User: How can a nanobody grip a site on bacterial acylphosphatase where a strand edge meets a helix, mixing backbone groups with charged and hydrophobic side chains?

The target is: MIKAMHFLITGLVQGVGFRYATREKAQQLGICGWVKNRADGRVELWAEGNAVALDQLTIWLQQGPPAARVDHVTIERADIKQYTEFQIKELT

The starting nanobody is: QLQLVESGGGLVQAGGSMRLSCAASGTVPIIWMGWHRQAPGKQRELVAKILNKATLYDDSVKGRFTISRDNTKNTVYLQMNSLKVEDTAVYYCAAKAPRDLSVEYWGQGTQVTVSS

Backbone model:
């Protein structure tokens, strides 16, 4: 069963390759959605996948890429949007 | 090989506070711990869960409930503030182990009754 989750990632998480590493991890897990930087310094992520894949993504997000410092991950359940790929979105 | 024991439930007046505890014992490491609740005539629903630096709250409890974990004791806590009558339910502790994320372990539940 596919679920949707929304993530806000707090820490030293911008300018450290976080978005590109997240896309690679999501693709490995079969997760669709998007990741973007926020103006407030956080990384925002929308992920659609099965429960196991979403748990594995959450575990990876605790560390992120080597240069990142992840302080907290806020997760919210979301209504599925049926994304078919995982994209890096630009700040809007 | 994993046992979860809830404690701290009981009767409380609306607007009051209560703290639930769930102690995990066994030989299996734990990744997720959390709380679910089942109100009379309703399905069991997630309240909150925690994995290290990650937290998830149901919208109905945000700002009122706080989940926390003492990893040295394998114990998860749920601090419940500003309790409402609709928070009345049996609260169950749940956990997942890293070896098989498709399997959840459950406690027997603790009753929380909020009176007006």
């Amino acid at each position: 069963m596919i679920k949707a989750m929304h993530f806000l990632i707090t820490g030293l998480v911008q300018g450290v390759g976080f978005r590109y590493a997240t896309r690679e991890k999501a693709q490995q897990l079969g997760i669709c959605g998007w990741v973007k930087n926020r103006a407030d310094g956080r990384v925002e992520l929308w992920a659609e996948g099965n429960a196991v894949a979403l748990d594995q993504l959450t575990i990876w997000l605790q560390q992120g890429p080597p240069a990142a410092r992840v302080d907290h991950v806020t997760i919210e359940r979301a209504d599925i949007k049926q994304y078919t790929e995982f994209q890096i979105k630009e700040l809007t | 090989q994993l046992q979860l024991v809830e404690s701290g439930g009981g009767l409380v007046q609306a607007g009051g506070s209560m703290r639930l505890s769930c102690a995990a014992s066994g030989t299996v490491p734990i990744i997720w711990m959390g709380w679910h609740r089942q109100a009379p005539g309703k399905q069991r629903e997630l309240v909150a869960k925690i994995l290290n630096k990650a937290t998830l709250y149901d919208d109905s409890v945000k700002g009122r409930f706080t989940i926390s974990r003492d990893n040295t004791k394998n114990t998860v806590y749920l601090q419940m503030n500003s309790l409402k009558v609709e928070d009345t339910a049996v609260y169950y502790c749940a956990a997942k182990a890293p070896r098989d994320l498709s399997v959840e372990y459950w406690g027997q539940g603790t009753q929380v009754t909020v009176s007006s």

Reply: It has to replace the hydrogen bonds those polar groups make with water while covering the hydrophobic surface. In the starting model, binder Lys53 and Thr55 in CDR2 pair backbone to backbone with the strand at target Val73 and Ile75. Binder Trp32 and Lys96 engage target Asp55 on the helix. Numbering is sequential along each chain, not by an antibody scheme.

All structures and outcomes here come from computational prediction, not measurement.

User: Does the binder change Leu51Ile compromise recognition of the target?

Reply: Yes, predicted recognition suffers. Leu51 rests against target Gln62, whereas isoleucine meets target Thr58 and Ile59 and bonds to Gln62 through its backbone. Despite new contacts elsewhere, binder Lys53 loses its pairing with target Val73, so branching near the backbone may shift CDR2. The starting design remains the current lead, on which each variant is built until one improves on it.

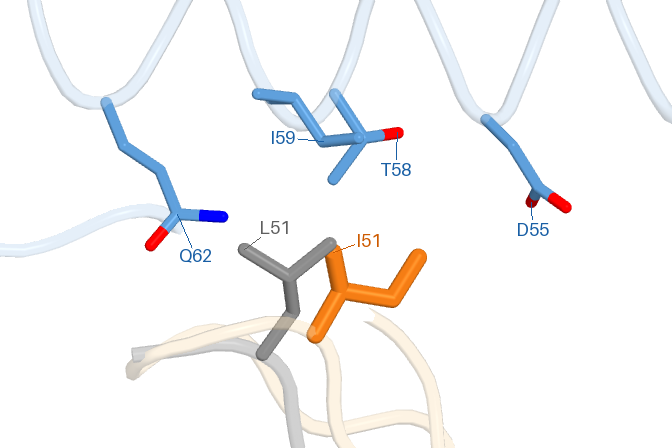
Leu51Ile near target Thr58, Ile59 and Gln62, with the old side chain gray, the new one orange and target residues blue. Each close-up shows one of several predicted models, with close polar atoms joined by dashes; the text follows the consensus of the predictions, so the two can differ.

User: How does Leu56Pro/Leu101Val look for binding?

Reply: Very poor; predicted binding deteriorates sharply. Leu56 normally lies against target Met5 and Ile75, and Leu101 against target Val52, but this variant cannot be placed reliably. Proline may distort the paired strand, though neither change is isolated.

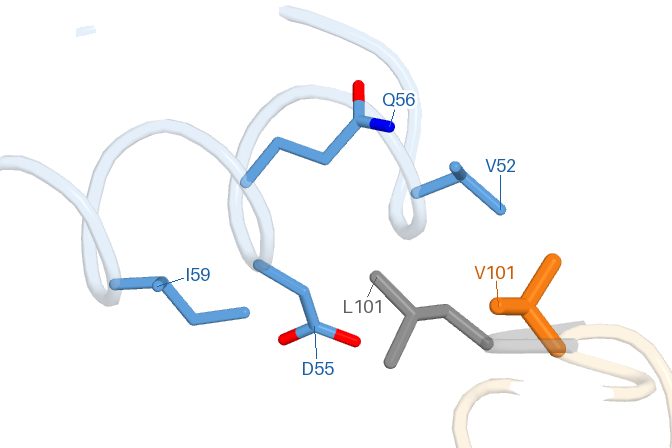
Leu101Val near target Val52 and Asp55, with the variant overlaid on the earlier design's pose.

User: Briefly: Ala54Met/Thr55Tyr and binding?

Reply: It greatly impairs predicted binding. Ala54 touches target Val73, and Thr55 hydrogen-bonds to target His72. The larger pair yields no dependable binding arrangement, perhaps because one or both crowd the strand pairing.

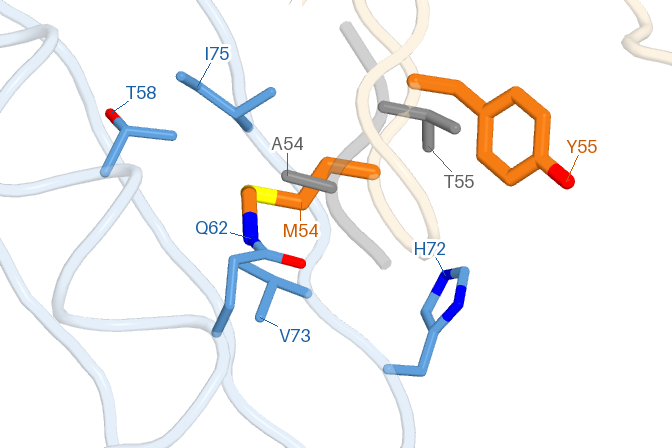
Ala54Met/Thr55Tyr near target His72, Val73 and Ile75.

User: Is complex formation favoured or disfavoured by Ile30Ser?

Reply: Favoured in the prediction, making this the current lead. Neither residue keeps contact with the target from this CDR1 position. Elsewhere, binder Leu51 trades packing for a backbone hydrogen bond to target Gln62, binder Ala54 also meets Gln62, and binder Ile31 leaves target Ile59. The benefit is probably indirect.

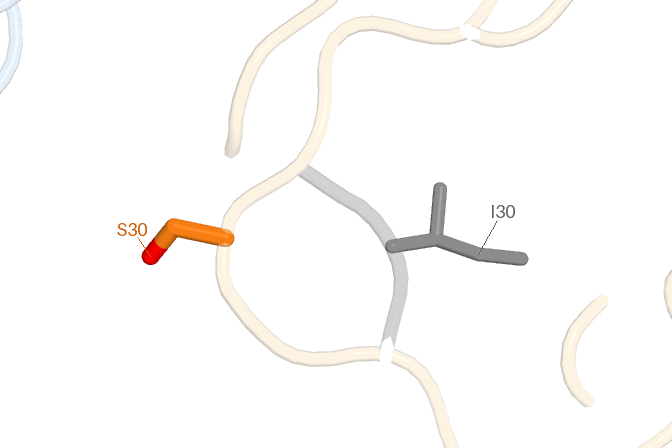
Ile30Ser, with the earlier binder overlaid on the variant's pose and no target residue close enough to draw.

User: What's the verdict on Leu51Asp?

Reply: Unfavourable, with weaker binding expected. Aspartate touches and hydrogen-bonds to target Gln62, replacing leucine's backbone bond, but binder Lys53 loses its bond to that glutamine's backbone. As with isoleucine, disturbing Lys53 may cost more than the new contacts repay.

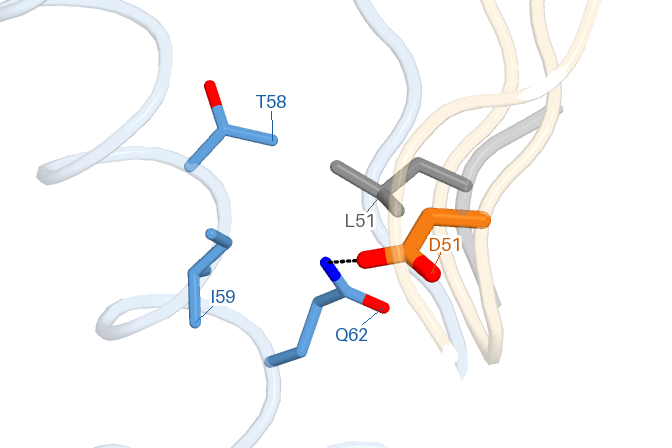
Leu51Asp near target Thr58, Ile59 and Gln62.

User: Does Lys53Arg/Pro98Ile compromise recognition?

Reply: No, predicted recognition is about the same, so neither change is kept. Like lysine, arginine donates hydrogen bonds to the target backbone at Gln62 and Val70. In CDR3, isoleucine covers target Asp55 and Ile59 as proline does. Each seems able to do its predecessor's job.

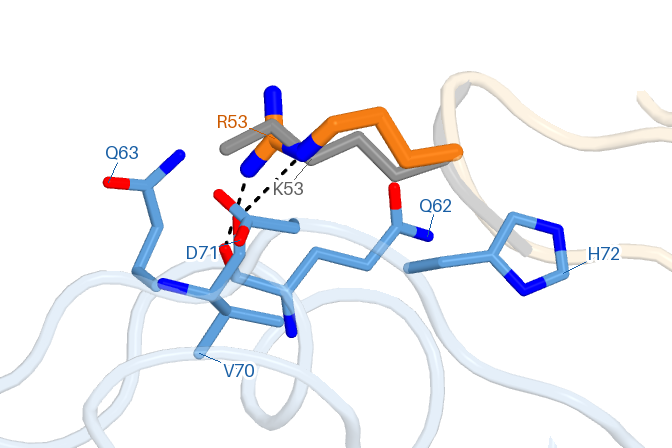
Lys53Arg near target Gln62, Val70 and His72.

User: How does Leu51Asp/Pro98Gly look?

Reply: Modelled binding is far weaker. Asp51 again bonds to target Gln62, while glycine gives up proline's packing against target Asp55 and Ile59. Binder Trp32 also loses its bond to Asp55. The drop exceeds that for Leu51Asp alone, suggesting that position 98 needs a side chain against the helix.

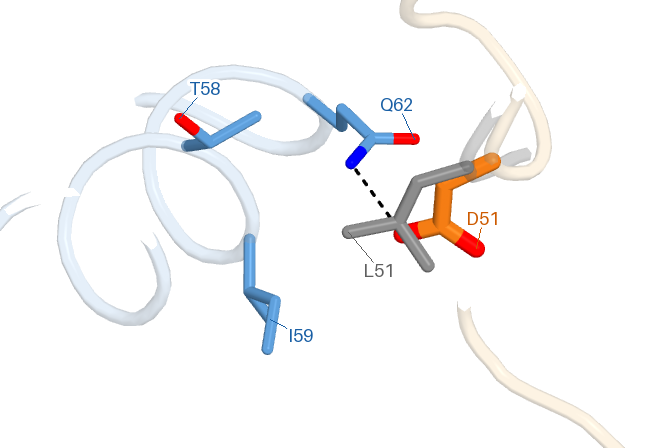
Leu51Asp in this variant, beside target Thr58, Ile59 and Gln62.

User: Briefly: Ala54Tyr and binding?

Reply: It severely impairs predicted binding. Alanine fits against target Gln62 and Val73, whereas tyrosine leaves the complex without a trustworthy model. Together with the earlier methionine variant, this suggests there is little spare room here.

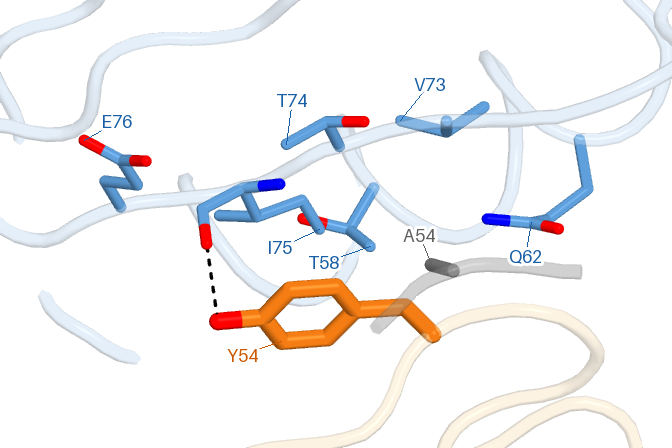
Ala54Tyr near target Gln62, Val73 and Ile75.

User: Is complex formation favoured or disfavoured by Trp32Asn/Leu56Asn?

Reply: Strongly disfavoured, as computed. Trp32 hydrogen-bonds to target Asp55 and covers target Thr58 and Ile75, while Leu56 covers target Met5 and Ile75. With two small polar replacements, no reliable pose emerges. Lost hydrophobic burial is a plausible cause, but their shares cannot be separated.

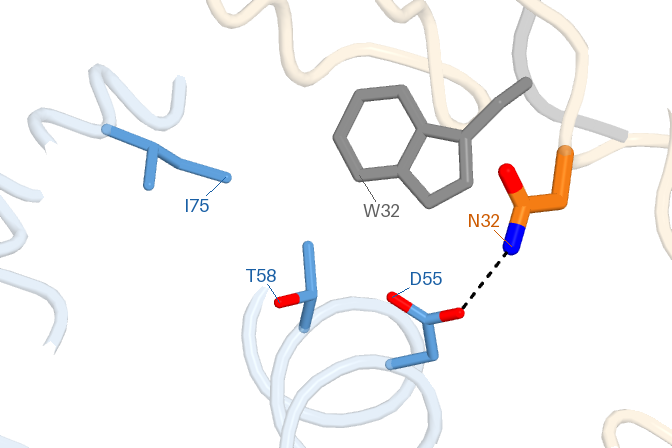
Trp32Asn near target Asp55, Thr58 and Ile75.

User: What's the verdict on Lys96Arg/Arg99Gly?

Reply: Favourable: predicted binding improves, and both changes join Ile30Ser in the current lead. Lys96 has no lasting contact in the previous lead, and Arg99 only grazes target Gln56. Now Arg96 forms a salt bridge with target Asp55, and the Gly99 backbone hydrogen-bonds to the same residue. Arginine's reach and glycine's flexibility may both help CDR3 surround that carboxylate.

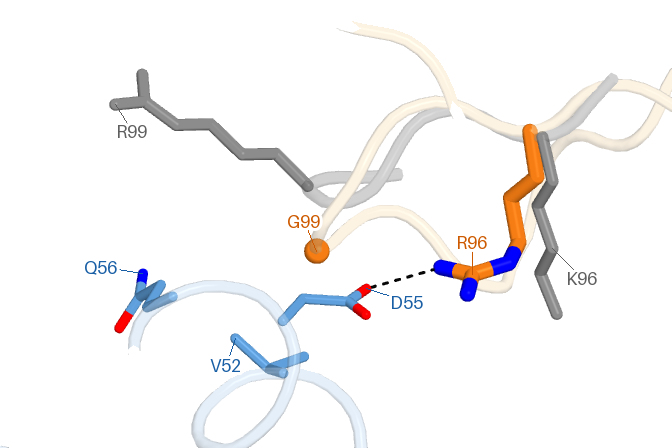
Lys96Arg/Arg99Gly near target Val52, Asp55 and Gln56.

User: Does Asn52Ser compromise recognition?

Reply: Yes, modelled recognition is compromised. Either residue only brushes target Gln62, so the direct contacts explain little. Further away, binder Leu56 loses target Met5 and binder Pro98 loses target Asp55, which may outweigh the contacts gained.

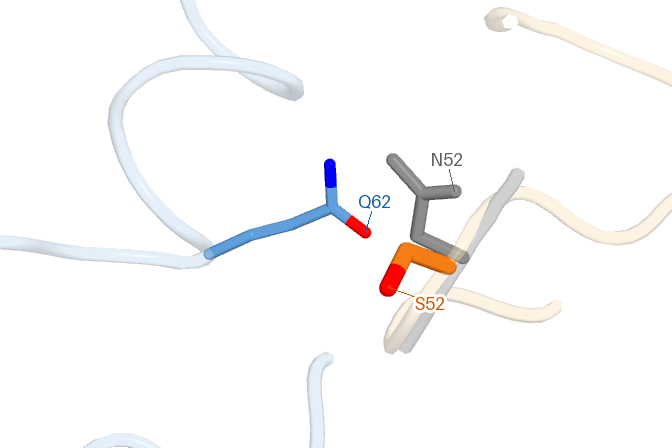
Asn52Ser beside target Gln62.

User: How does Lys53Tyr look for binding?

Reply: Very poor, with a large predicted loss. Pairing with target Val73 survives, but the side-chain hydrogen bonds to the target backbone at Gln62 and Val70 disappear. Since arginine preserves them, those carbonyls appear to suit a long, flexible, positively charged donor.

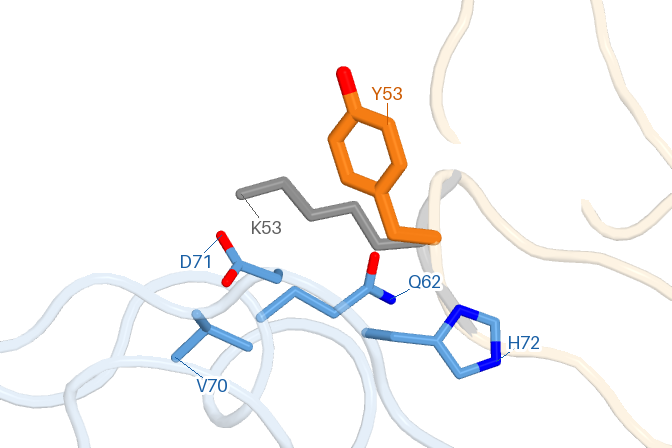
Lys53Tyr near target Gln62, Val70 and His72.

User: Briefly: Ala97Leu and binding?

Reply: Essentially no predicted effect, so alanine stays. Neither side chain holds a target contact, and added packing between binder Lys53 and target Asp71 brings no evident benefit.

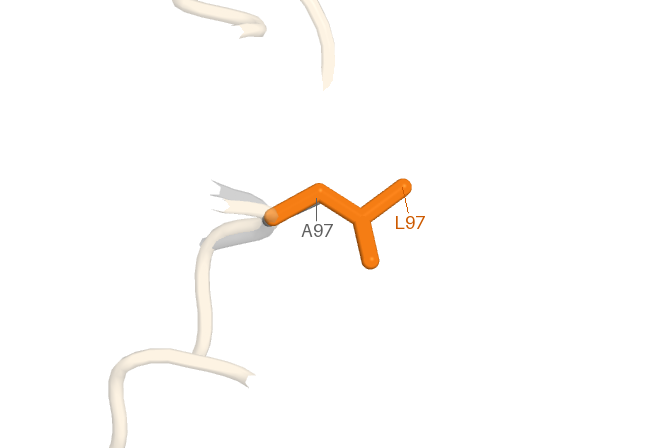
Ala97Leu, with no target residue close enough to draw.

User: Is complex formation favoured or disfavoured by Ser102Asp?

Reply: Neither; computed formation is about the same, and serine stays. Binder Leu56 picks up target Arg77, but position 102 has no steady partner before or after, which probably explains why the added charge matters little.

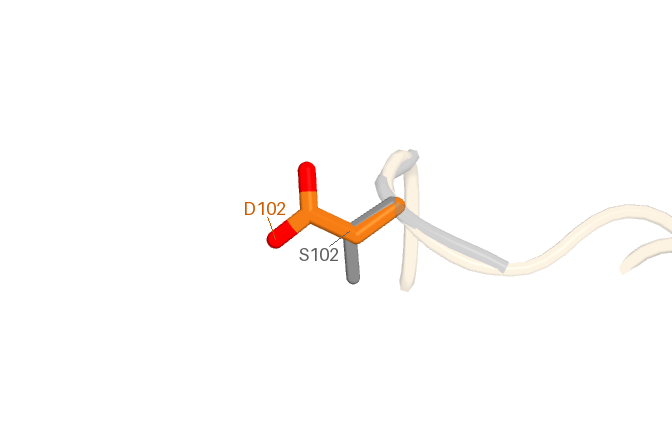
Ser102Asp, with no target residue within drawing range.

User: What's the verdict on Leu56Val/Gly99Pro?

Reply: Highly unfavourable, with much weaker binding predicted. The shorter valine retains target Ile75 but no longer reaches target Met5. Proline, which lacks a backbone NH, loses glycine's hydrogen bond to target Asp55. Either loss, or both, could be responsible.

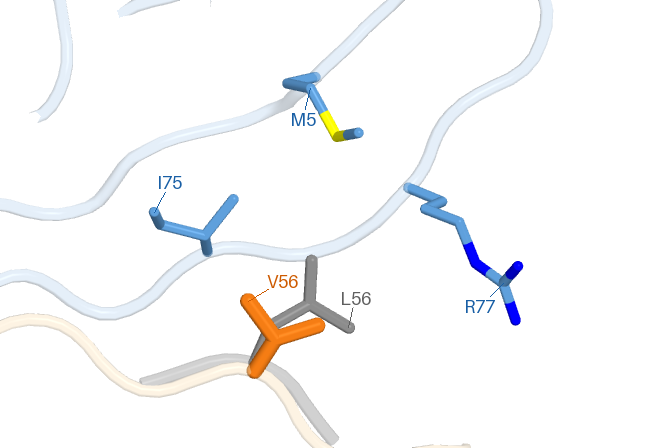
Leu56Val near target Met5, Ile75 and Arg77.

User: Does Val28Ile compromise recognition?

Reply: No, predicted recognition is essentially unaffected, and the current lead stands. Neither residue engages the target steadily, and the other contacts stay as they are.

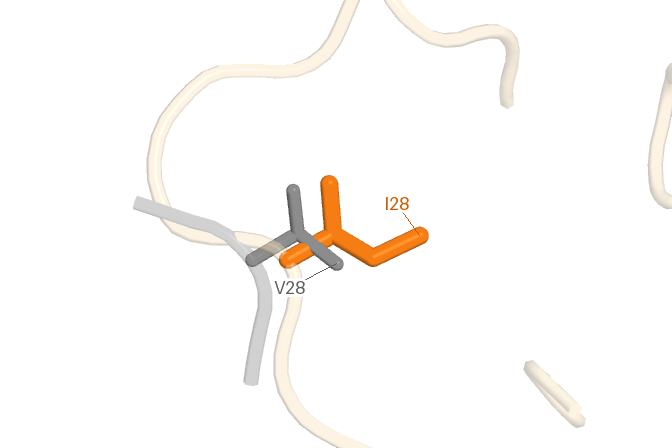
Val28Ile, with no target residue near enough to show.

User: How does Pro29Ser/Ile31Tyr look for binding?

Reply: Promising: predicted binding improves, and both changes enter the current lead. Neither position has a persistent target contact before or after. Elsewhere, binder Lys53 gains packing against target Asp71, and binder Lys62 against target Glu76. A reshaped CDR1 might seat the nanobody better, but the contacts establish neither the mechanism nor which change matters.

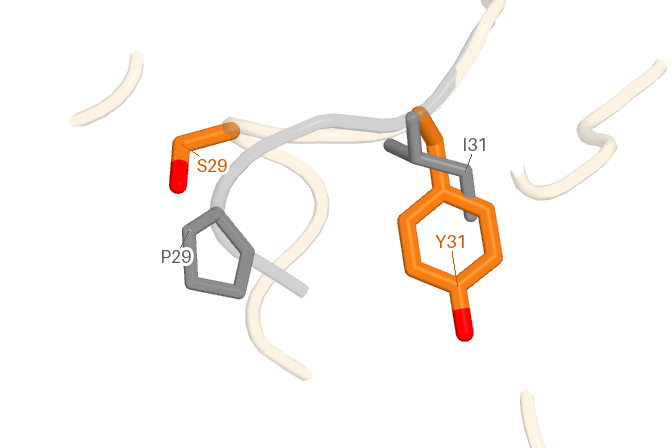
Pro29Ser/Ile31Tyr, with no target residue close enough to draw.

User: Briefly: Ser30Asn and binding?

Reply: No appreciable effect is predicted, so serine stays. Both residues are small and polar, and neither makes a stable contact with the target.

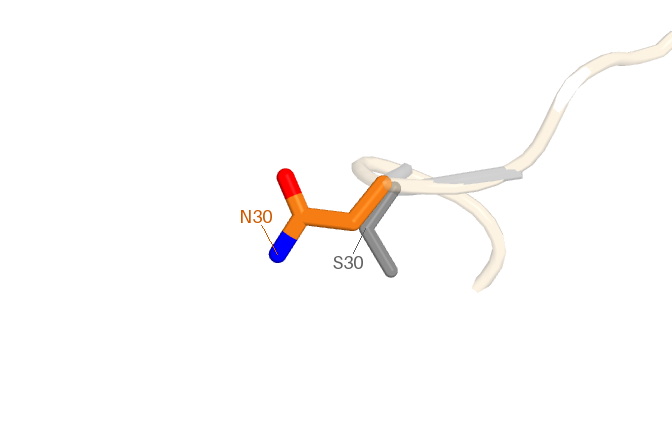
Ser30Asn, with no target residue within drawing range.

User: Which design is best overall?

Reply: The one carrying Pro29Ser/Ile30Ser/Ile31Tyr/Lys96Arg/Arg99Gly. Its predicted binding is far better than the starting design's, and its interface is modelled with confidence.

Its sequence is: QLQLVESGGGLVQAGGSMRLSCAASGTVSSYWMGWHRQAPGKQRELVAKILNKATLYDDSVKGRFTISRDNTKNTVYLQMNSLKVEDTAVYYCAARAPGDLSVEYWGQGTQVTVSS

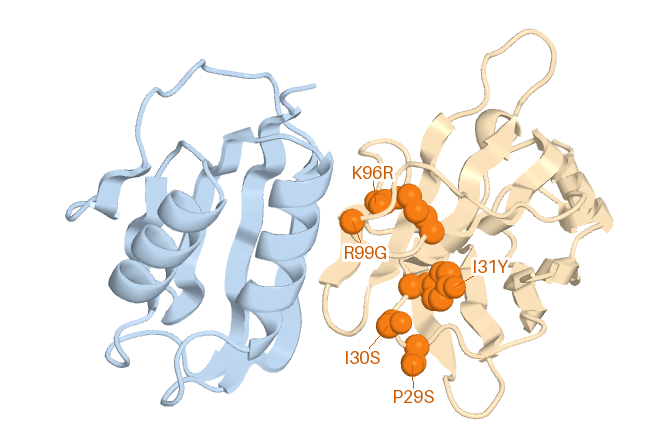
The whole final complex, with the target pale blue, the binder pale orange and side chains that differ from the start as orange spheres.

User: What does this target want from a binder?

Reply: Along the strand, the predictions favour binder positions 53 and 55 pairing with the backbone of target Val73 and Ile75. That goes with lysine or arginine at 53 to reach target carbonyls, a small alanine at 54, threonine at 55 against target His72, and leucine at 56 spanning target Met5 and Ile75. Binder Asp58 and Lys62 add salt bridges to target Arg77 and Glu76, although no variant tests them.

On the helix, they favour surrounding target Asp55 with the binder's Trp32, Arg96 and Gly99 backbone, supported by a nonpolar side chain at 98. In CDR1, they prefer a small polar residue at 30 and the Ser29/Tyr31 pair, apparently for indirect reasons.

They argue against bulk at binder position 54, tyrosine at 53, isoleucine or aspartate at 51, and serine at 52. Judging from combined changes only, it is also best to avoid replacing Trp32 or Leu56, stripping the side chain from 98, or putting proline at 99.